The target is a peptidyl-prolyl cis-trans isomerase, or possibly one domain of it, from an unclassified member of Candidatus Saccharibacteria.

Target sequence: MPEFTPVGDVSELQATDKTVGDGQTAAENSNVIVQYIGALASNGIIFDTSLDTDQPAAFNLNEVIPGFRQGIIGMKVGGTRQILIPSDLGYGEQGTTGIPPNSDLVFTVSLLNVSN

The binder is a 126-residue nanobody, which starts as: DVQLVESGGGLVQAGGSLRLSCAASGFTFSNYPMYWGRQAPGKGREWVSGIRPKGRYTAYASSVKGRFTISRDNAKNTLYLQMNNLKPEDTALYYCVKAAGKYMVYRPGEDEFDYWGQGTQVTVSS

The site combines a hydrophobic patch on the target (Y36, F59, I65, F68, F107) with a stretch from I46 to D54 that mixes nonpolar and acidic residues. Both chains are numbered sequentially, without an antibody numbering scheme. All structures and binding effects here are a model's predictions, not measurements. Mutations are in the binder, and each mutant is compared with the parent sequence, the best design up to that point.

Problem: How would K54R/Y57P change the interaction with the target?

Solution: It is predicted to weaken it greatly. In CDR2, arginine 54 hydrogen bonds to the backbone of target L51 but lacks the lysine's salt bridge to target D54. Proline 57 still touches target I46 but, unlike tyrosine, misses T49. Either loss could matter.

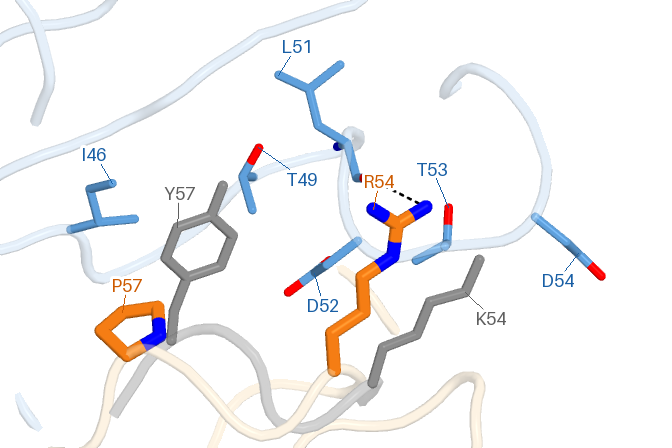
K54R/Y57P beside target I46, T49 and L51 to D54, with old side chains gray, new ones orange and target residues blue. These views use one predicted model apiece and draw its polar contacts as dashes; some don't hold up in repeat predictions, and the text doesn't count them.

Problem: Explain how V105T/D114L changes predicted binding.

Solution: It erodes it badly. In CDR3, V105 nestles among target Y36, F59, I65, F68 and F107. Threonine hydrogen bonds to target Y36 and D48 but loses the packing against I65 and F107, probably a poor trade in so greasy a pocket. Leucine 114 also forfeits the aspartate's hydrogen bond to target T97.

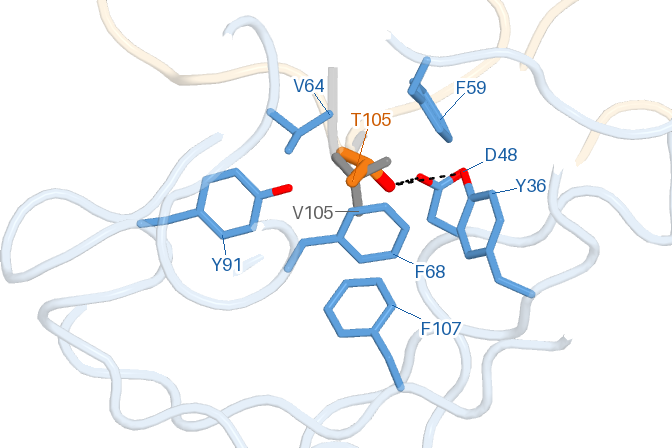
V105T among target Y36, D48, F59, F68 and F107.

Problem: Would P53R/Y106V be considered an affinity-maturing change?

Solution: No, predicted affinity falls sharply. In the parent, binder P53 rests on target D52, and binder Y106 lies against target F59 and E63. Valine may be too short to replace the ring, but the mutant cannot be placed reliably, so the cause stays open.

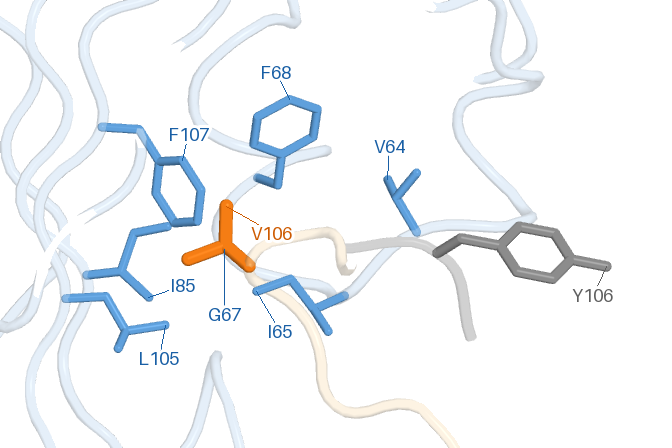
Y106V, overlaid on the parent's pose, with target V64, I65, F68 and F107.

Problem: Is binding gained or reduced with K54D/A59P?

Solution: Much reduced, in the model. Aspartate 54 gives up the salt bridge to target D54 and puts a negative charge beside target D52, making repulsion a likely cause. Binder position 59 only grazes the target as either alanine or proline, though proline could also strain the backbone.

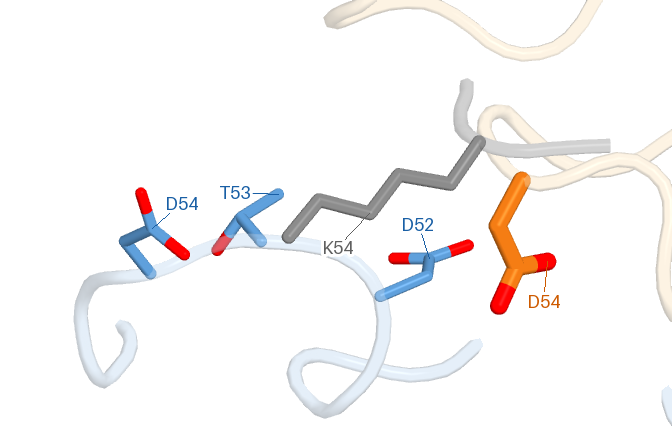
K54D next to target D52, T53 and D54.

Problem: Is it true that R52L/Y57F would leave binding unaffected?

Solution: No, binding is predicted to rise. Leucine 52 sacrifices the arginine's salt bridges to target D48 and D52 but still lies against both. Phenylalanine 57 keeps target I46 and T49 and adds L51 and D52, while binder K54 and R56 gain backbone hydrogen bonds to target D52. A closer fit of CDR2 may outweigh the lost charge pairs. Both mutations enter the parent sequence.

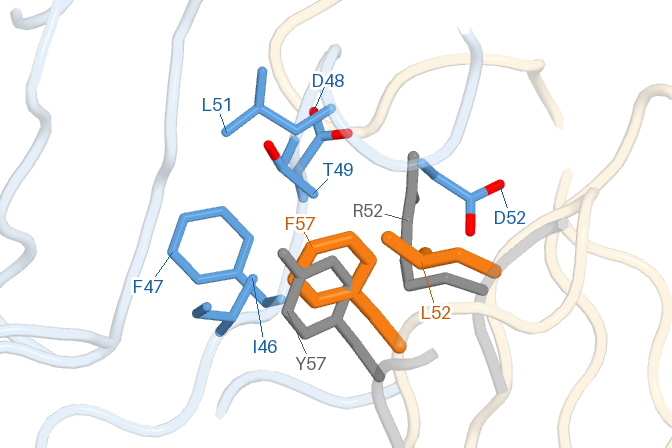
R52L/Y57F along target I46 to T49, L51 and D52.

Problem: Choose one label for F57L/Y106F: beneficial, detrimental, or neutral.

Solution: Strongly detrimental, as predicted. Leucine removes the ring that spans target I46, T49, L51 and D52, and phenylalanine removes a hydroxyl near target F59 and E63. Both changes look mild, yet no dependable complex emerges to show which matters.

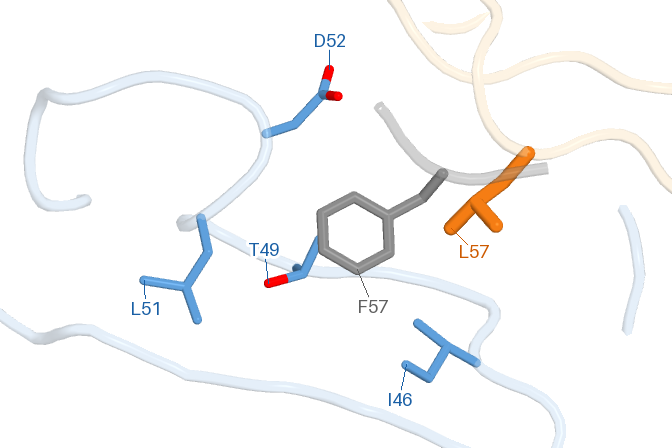
F57L with target I46, T49, L51 and D52.

Problem: How would R56L/F57P change the interaction with the target?

Solution: It is expected to weaken it severely. Binder R56 bonds to the backbone of target D52 and pairs with target D54, which a leucine side chain cannot do. Proline removes the neighboring ring and restricts the loop. These are plausible causes only, since the mutant's position is uncertain.

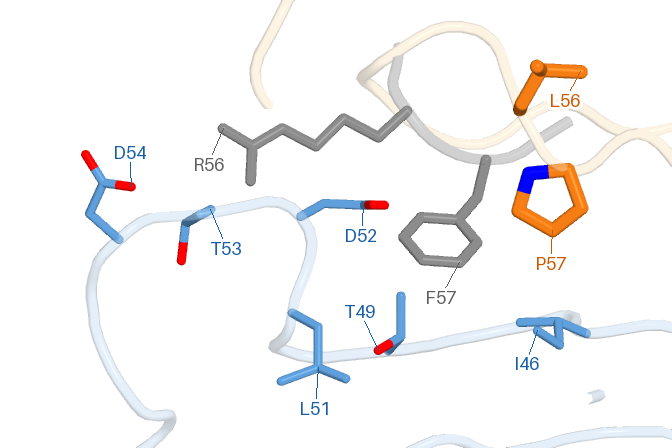
R56L/F57P near target I46, T49 and L51 to D54.

Problem: Explain briefly how Y35R/F57L changes binding.

Solution: It heavily erodes predicted binding. Binder Y35, in CDR1, leans on target T97, and arginine puts a charge in its place. The model finds no convincing arrangement. This second setback involving F57L casts suspicion on the leucine without isolating it.

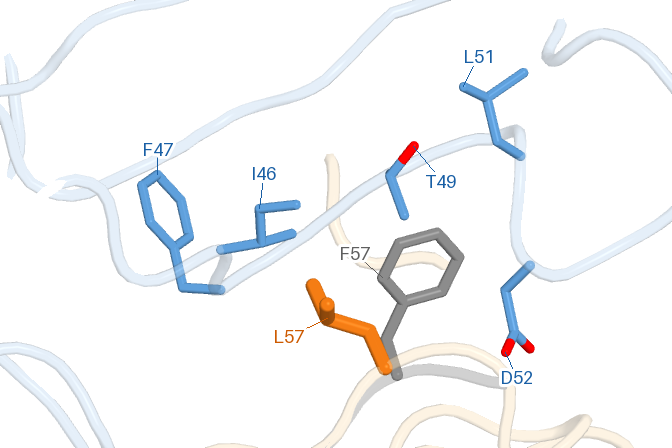
F57L, overlaid on the parent's pose, with target I46, F47, T49, L51 and D52.

Problem: Would K54R/R56G count as affinity maturation?

Solution: No, computed affinity drops steeply. Arginine 54 reproduces the lysine's contacts with target D52 and T53. Glycine 56 keeps its backbone hydrogen bond to target D52 but loses the packing there and the salt bridge to D54, and binder F57 slips off target L51. The missing R56 side chain is the likelier cause.

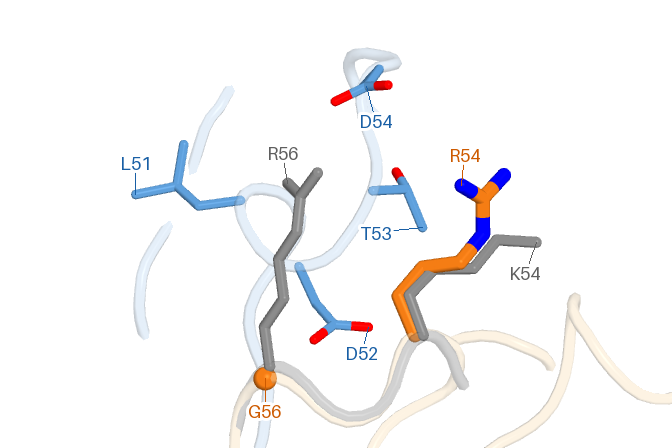
K54R/R56G beside target L51, D52, T53 and D54.

Problem: Is binding gained or reduced with G55L/F57E?

Solution: Greatly reduced, by prediction. Binder G55 just brushes target D52, and leucine may not suit this part of the loop. Glutamate 57 replaces a ring with an acid near that same aspartate. Crowding and repulsion are both guesses, as the modelled placement is unreliable.

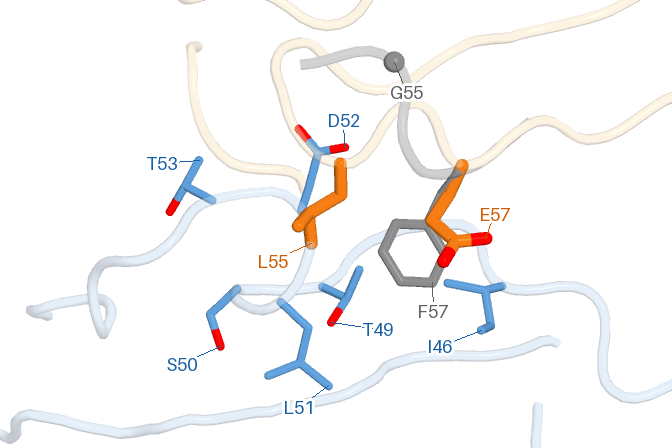
G55L/F57E, overlaid on the parent's pose, with target I46 and T49 to T53.

Problem: Is it true that F57Q/M104K would leave binding unaffected?

Solution: No, predicted binding drops a long way. Glutamine removes the ring at 57, while lysine brings a charge to where binder M104 meets target F47, D48 and I99. Both plausibly spoil nonpolar packing, though there is no trustworthy complex to confirm it.

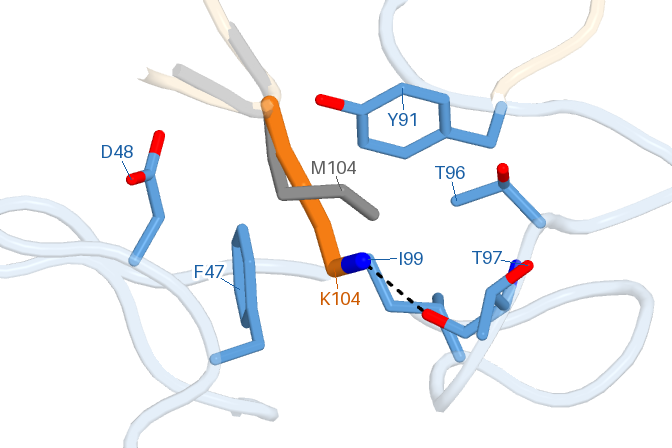
M104K with target F47, D48, Y91 and I99.

Problem: Choose one label for M104I/Y106H: beneficial, detrimental, or neutral.

Solution: Beneficial, in the model. Isoleucine 104 lets go of target I99 but stays against F47 and D48, with its backbone still bonded to D48 and Y91. Histidine 106 keeps the tyrosine's packing and adds a hydrogen bond to target E63, while binder V105 gains contact with target I65. The new bond may help, though the mutations are not separated. Both are carried forward.

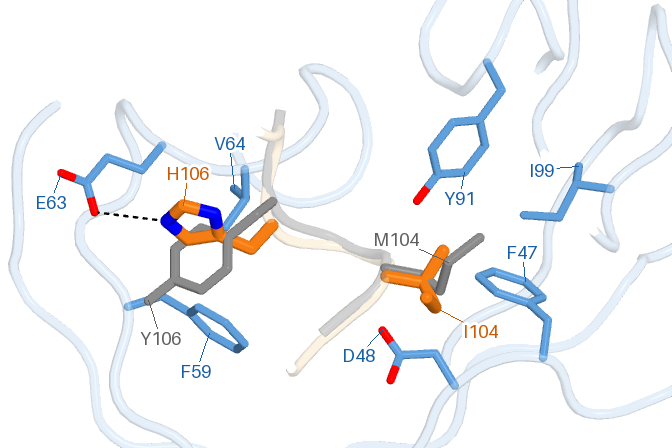
M104I/Y106H with target F47, D48, F59, E63, Y91 and I99.

Problem: How would P53L/H106Q change the interaction with the target?

Solution: It is predicted to strengthen it. Unlike proline, leucine 53 has a backbone NH to donate, and it forms a backbone hydrogen bond to target D52 while touching T53. Binder F57 gains a backbone bond to target D52 too. Glutamine 106 preserves the histidine's contacts, including the bond to target E63, so the gain probably lies in CDR2. This mutant becomes the parent sequence.

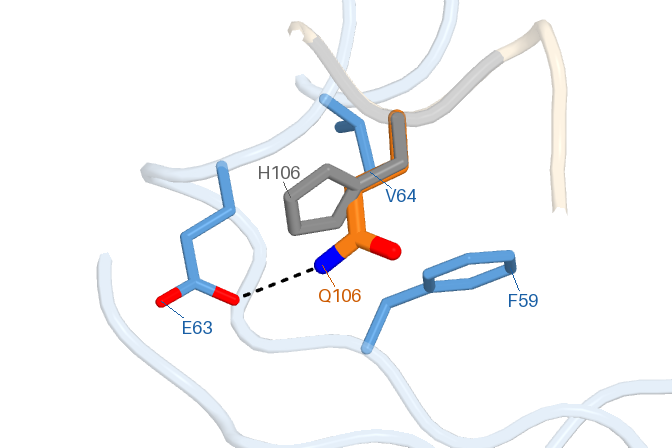
H106Q beside target F59, E63 and V64.

Problem: Explain how L52M/F57Y changes binding.

Solution: It leaves predicted binding about as is. Methionine 52 stays on target D52 and trades D48 for T49. Tyrosine 57 covers the same surface as phenylalanine, though its backbone bond to target D52 lapses. Similar chemistry seems to give a similar fit, and the parent stays.

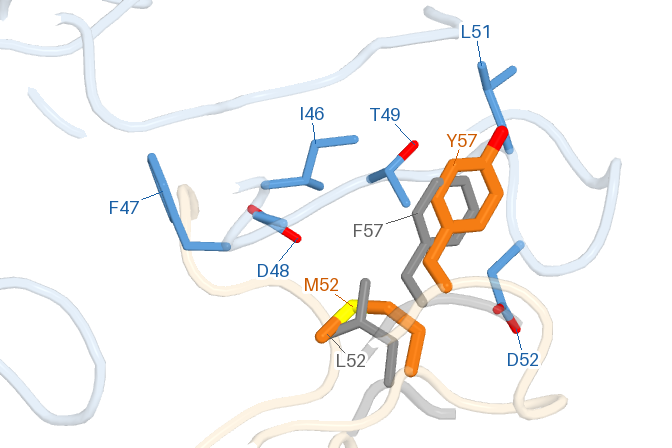
L52M/F57Y along target I46 to T49, L51 and D52.

Problem: Would F57W/D114E be considered an affinity-maturing change?

Solution: No, predicted affinity stays roughly flat. Tryptophan 57 lies on the same target residues, I46, T49, L51 and D52, without the backbone bond. Glutamate 114 keeps the hydrogen bond to target T97. The larger side chains appear tolerated, and neither is adopted.

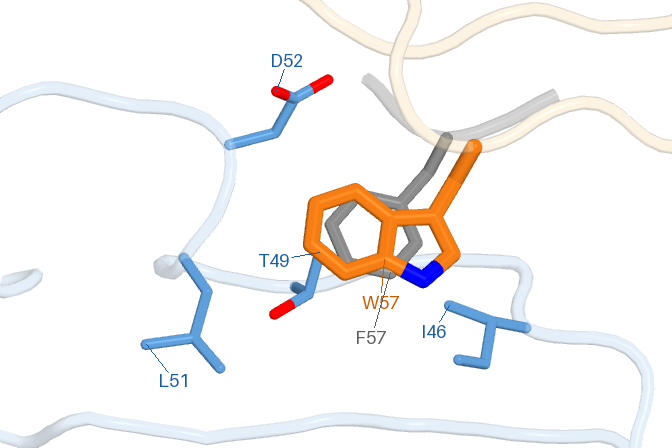
F57W with target I46, T49, L51 and D52.

Problem: Is binding gained or reduced with L52Q/Y103V?

Solution: Sharply reduced, according to the model. Binder Y103 stretches across target Y36, A57 and F59, a span valine probably cannot cover. Glutamine makes position 52 polar where leucine lay against target D48 and D52. With the mutant's docking unresolved, blame cannot be assigned.

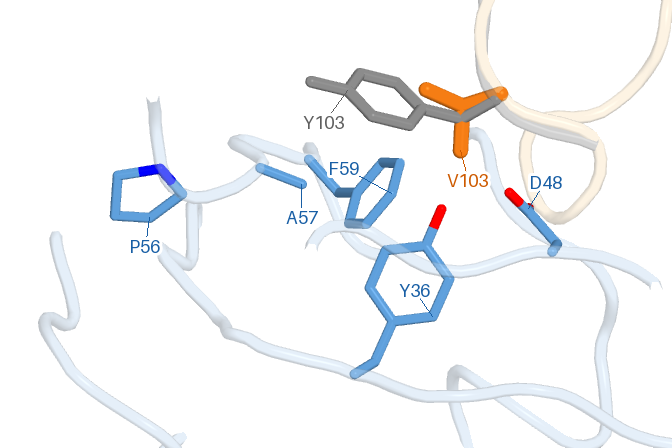
Y103V near target Y36, D48, A57 and F59.

Problem: Is it true that Y35F/F57Y would leave binding unaffected?

Solution: Yes, predicted binding is essentially unaffected. Phenylalanine 35 still rests on target T97, and tyrosine 57 keeps all the parent's contacts there. At both positions the hydroxyl seems to matter little. The parent is retained.

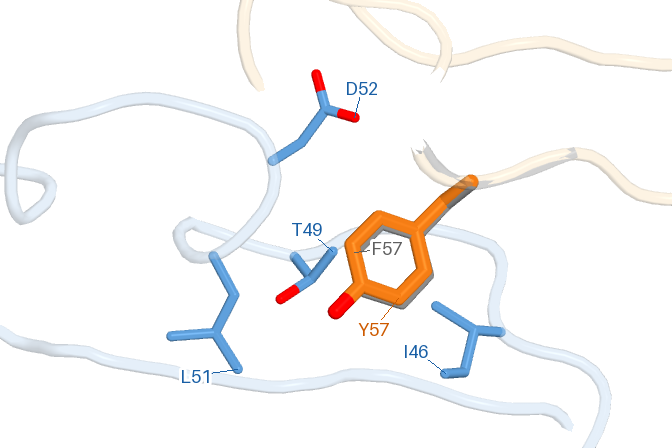
F57Y beside target I46, T49, L51 and D52.

Problem: Choose one label for L52R/I104M: beneficial, detrimental, or neutral.

Solution: Detrimental, by prediction. Both mutations restore starting residues. Arginine 52 regains its salt bridges to target D48 and D52, but binder L53 and K54 lose their backbone bonds to target D52. Methionine 104 loses the isoleucine's packing on target Y91. Arginine may compete with the loop's backbone for the same aspartate, though methionine could share the cost.

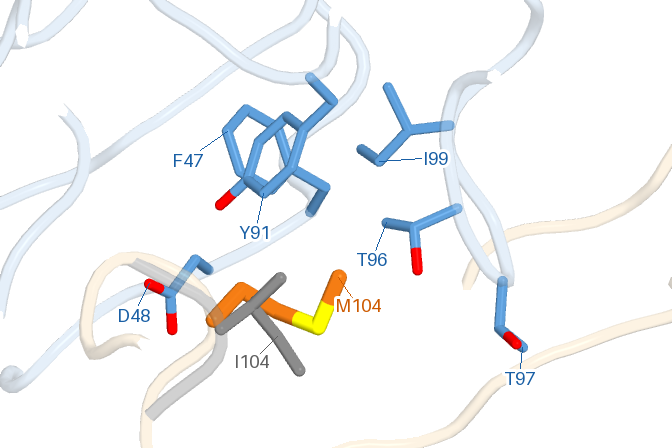
I104M with target F47, D48, Y91 and I99.

The best design overall carries R52L/P53L/Y57F/M104I/Y106Q. It is predicted to bind far better than the starting nanobody, with a confidently modelled interface.

Final sequence: DVQLVESGGGLVQAGGSLRLSCAASGFTFSNYPMYWGRQAPGKGREWVSGILLKGRFTAYASSVKGRFTISRDNAKNTLYLQMNNLKPEDTALYYCVKAAGKYIVQRPGEDEFDYWGQGTQVTVSS

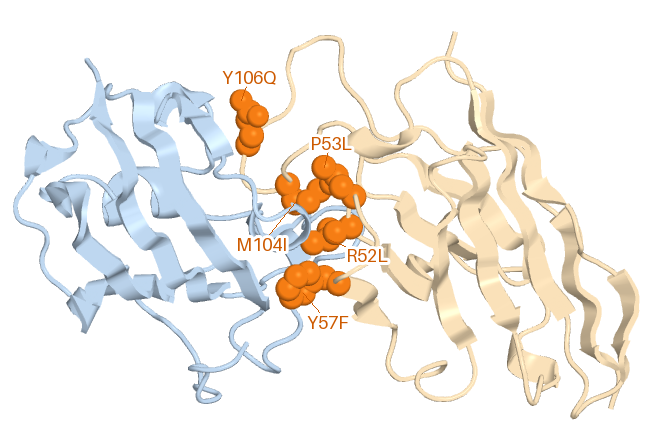
The final complex, with the target pale blue, the binder pale orange and side chains that differ from the start as orange spheres.

The predictions favor a binder that grips this target in two places. In CDR2, the backbone at 53, 54, 56 and 57 hydrogen bonds to target D52, and R56 pairs with target D54. Position 52 does well with leucine or methionine, 53 with leucine and 54 with lysine. Position 57 favors an aromatic ring over target I46, T49 and L51: phenylalanine, tyrosine and tryptophan all serve, whereas every mutant without a ring there fares much worse.

In CDR3, the favored arrangement has Y103 across target Y36 and F59, a nonpolar residue such as isoleucine at 104 against target F47 and Y91, and valine at 105 in the hydrophobic pocket. Glutamine or histidine at 106 bonds to target E63, and binder R107 holds the nearby target backbone. At the edge, an aromatic at 35 and an acid at 114 meet target T97.

The predictions argue against acids in CDR2 near target D52, polar side chains at 104 or 105, proline at 57, and removing the large side chains at 56 or 103. Because mutations come in pairs, each preference is an inference. Even on this acidic surface, the modelled results favor close packing and backbone hydrogen bonds over simply adding salt bridges.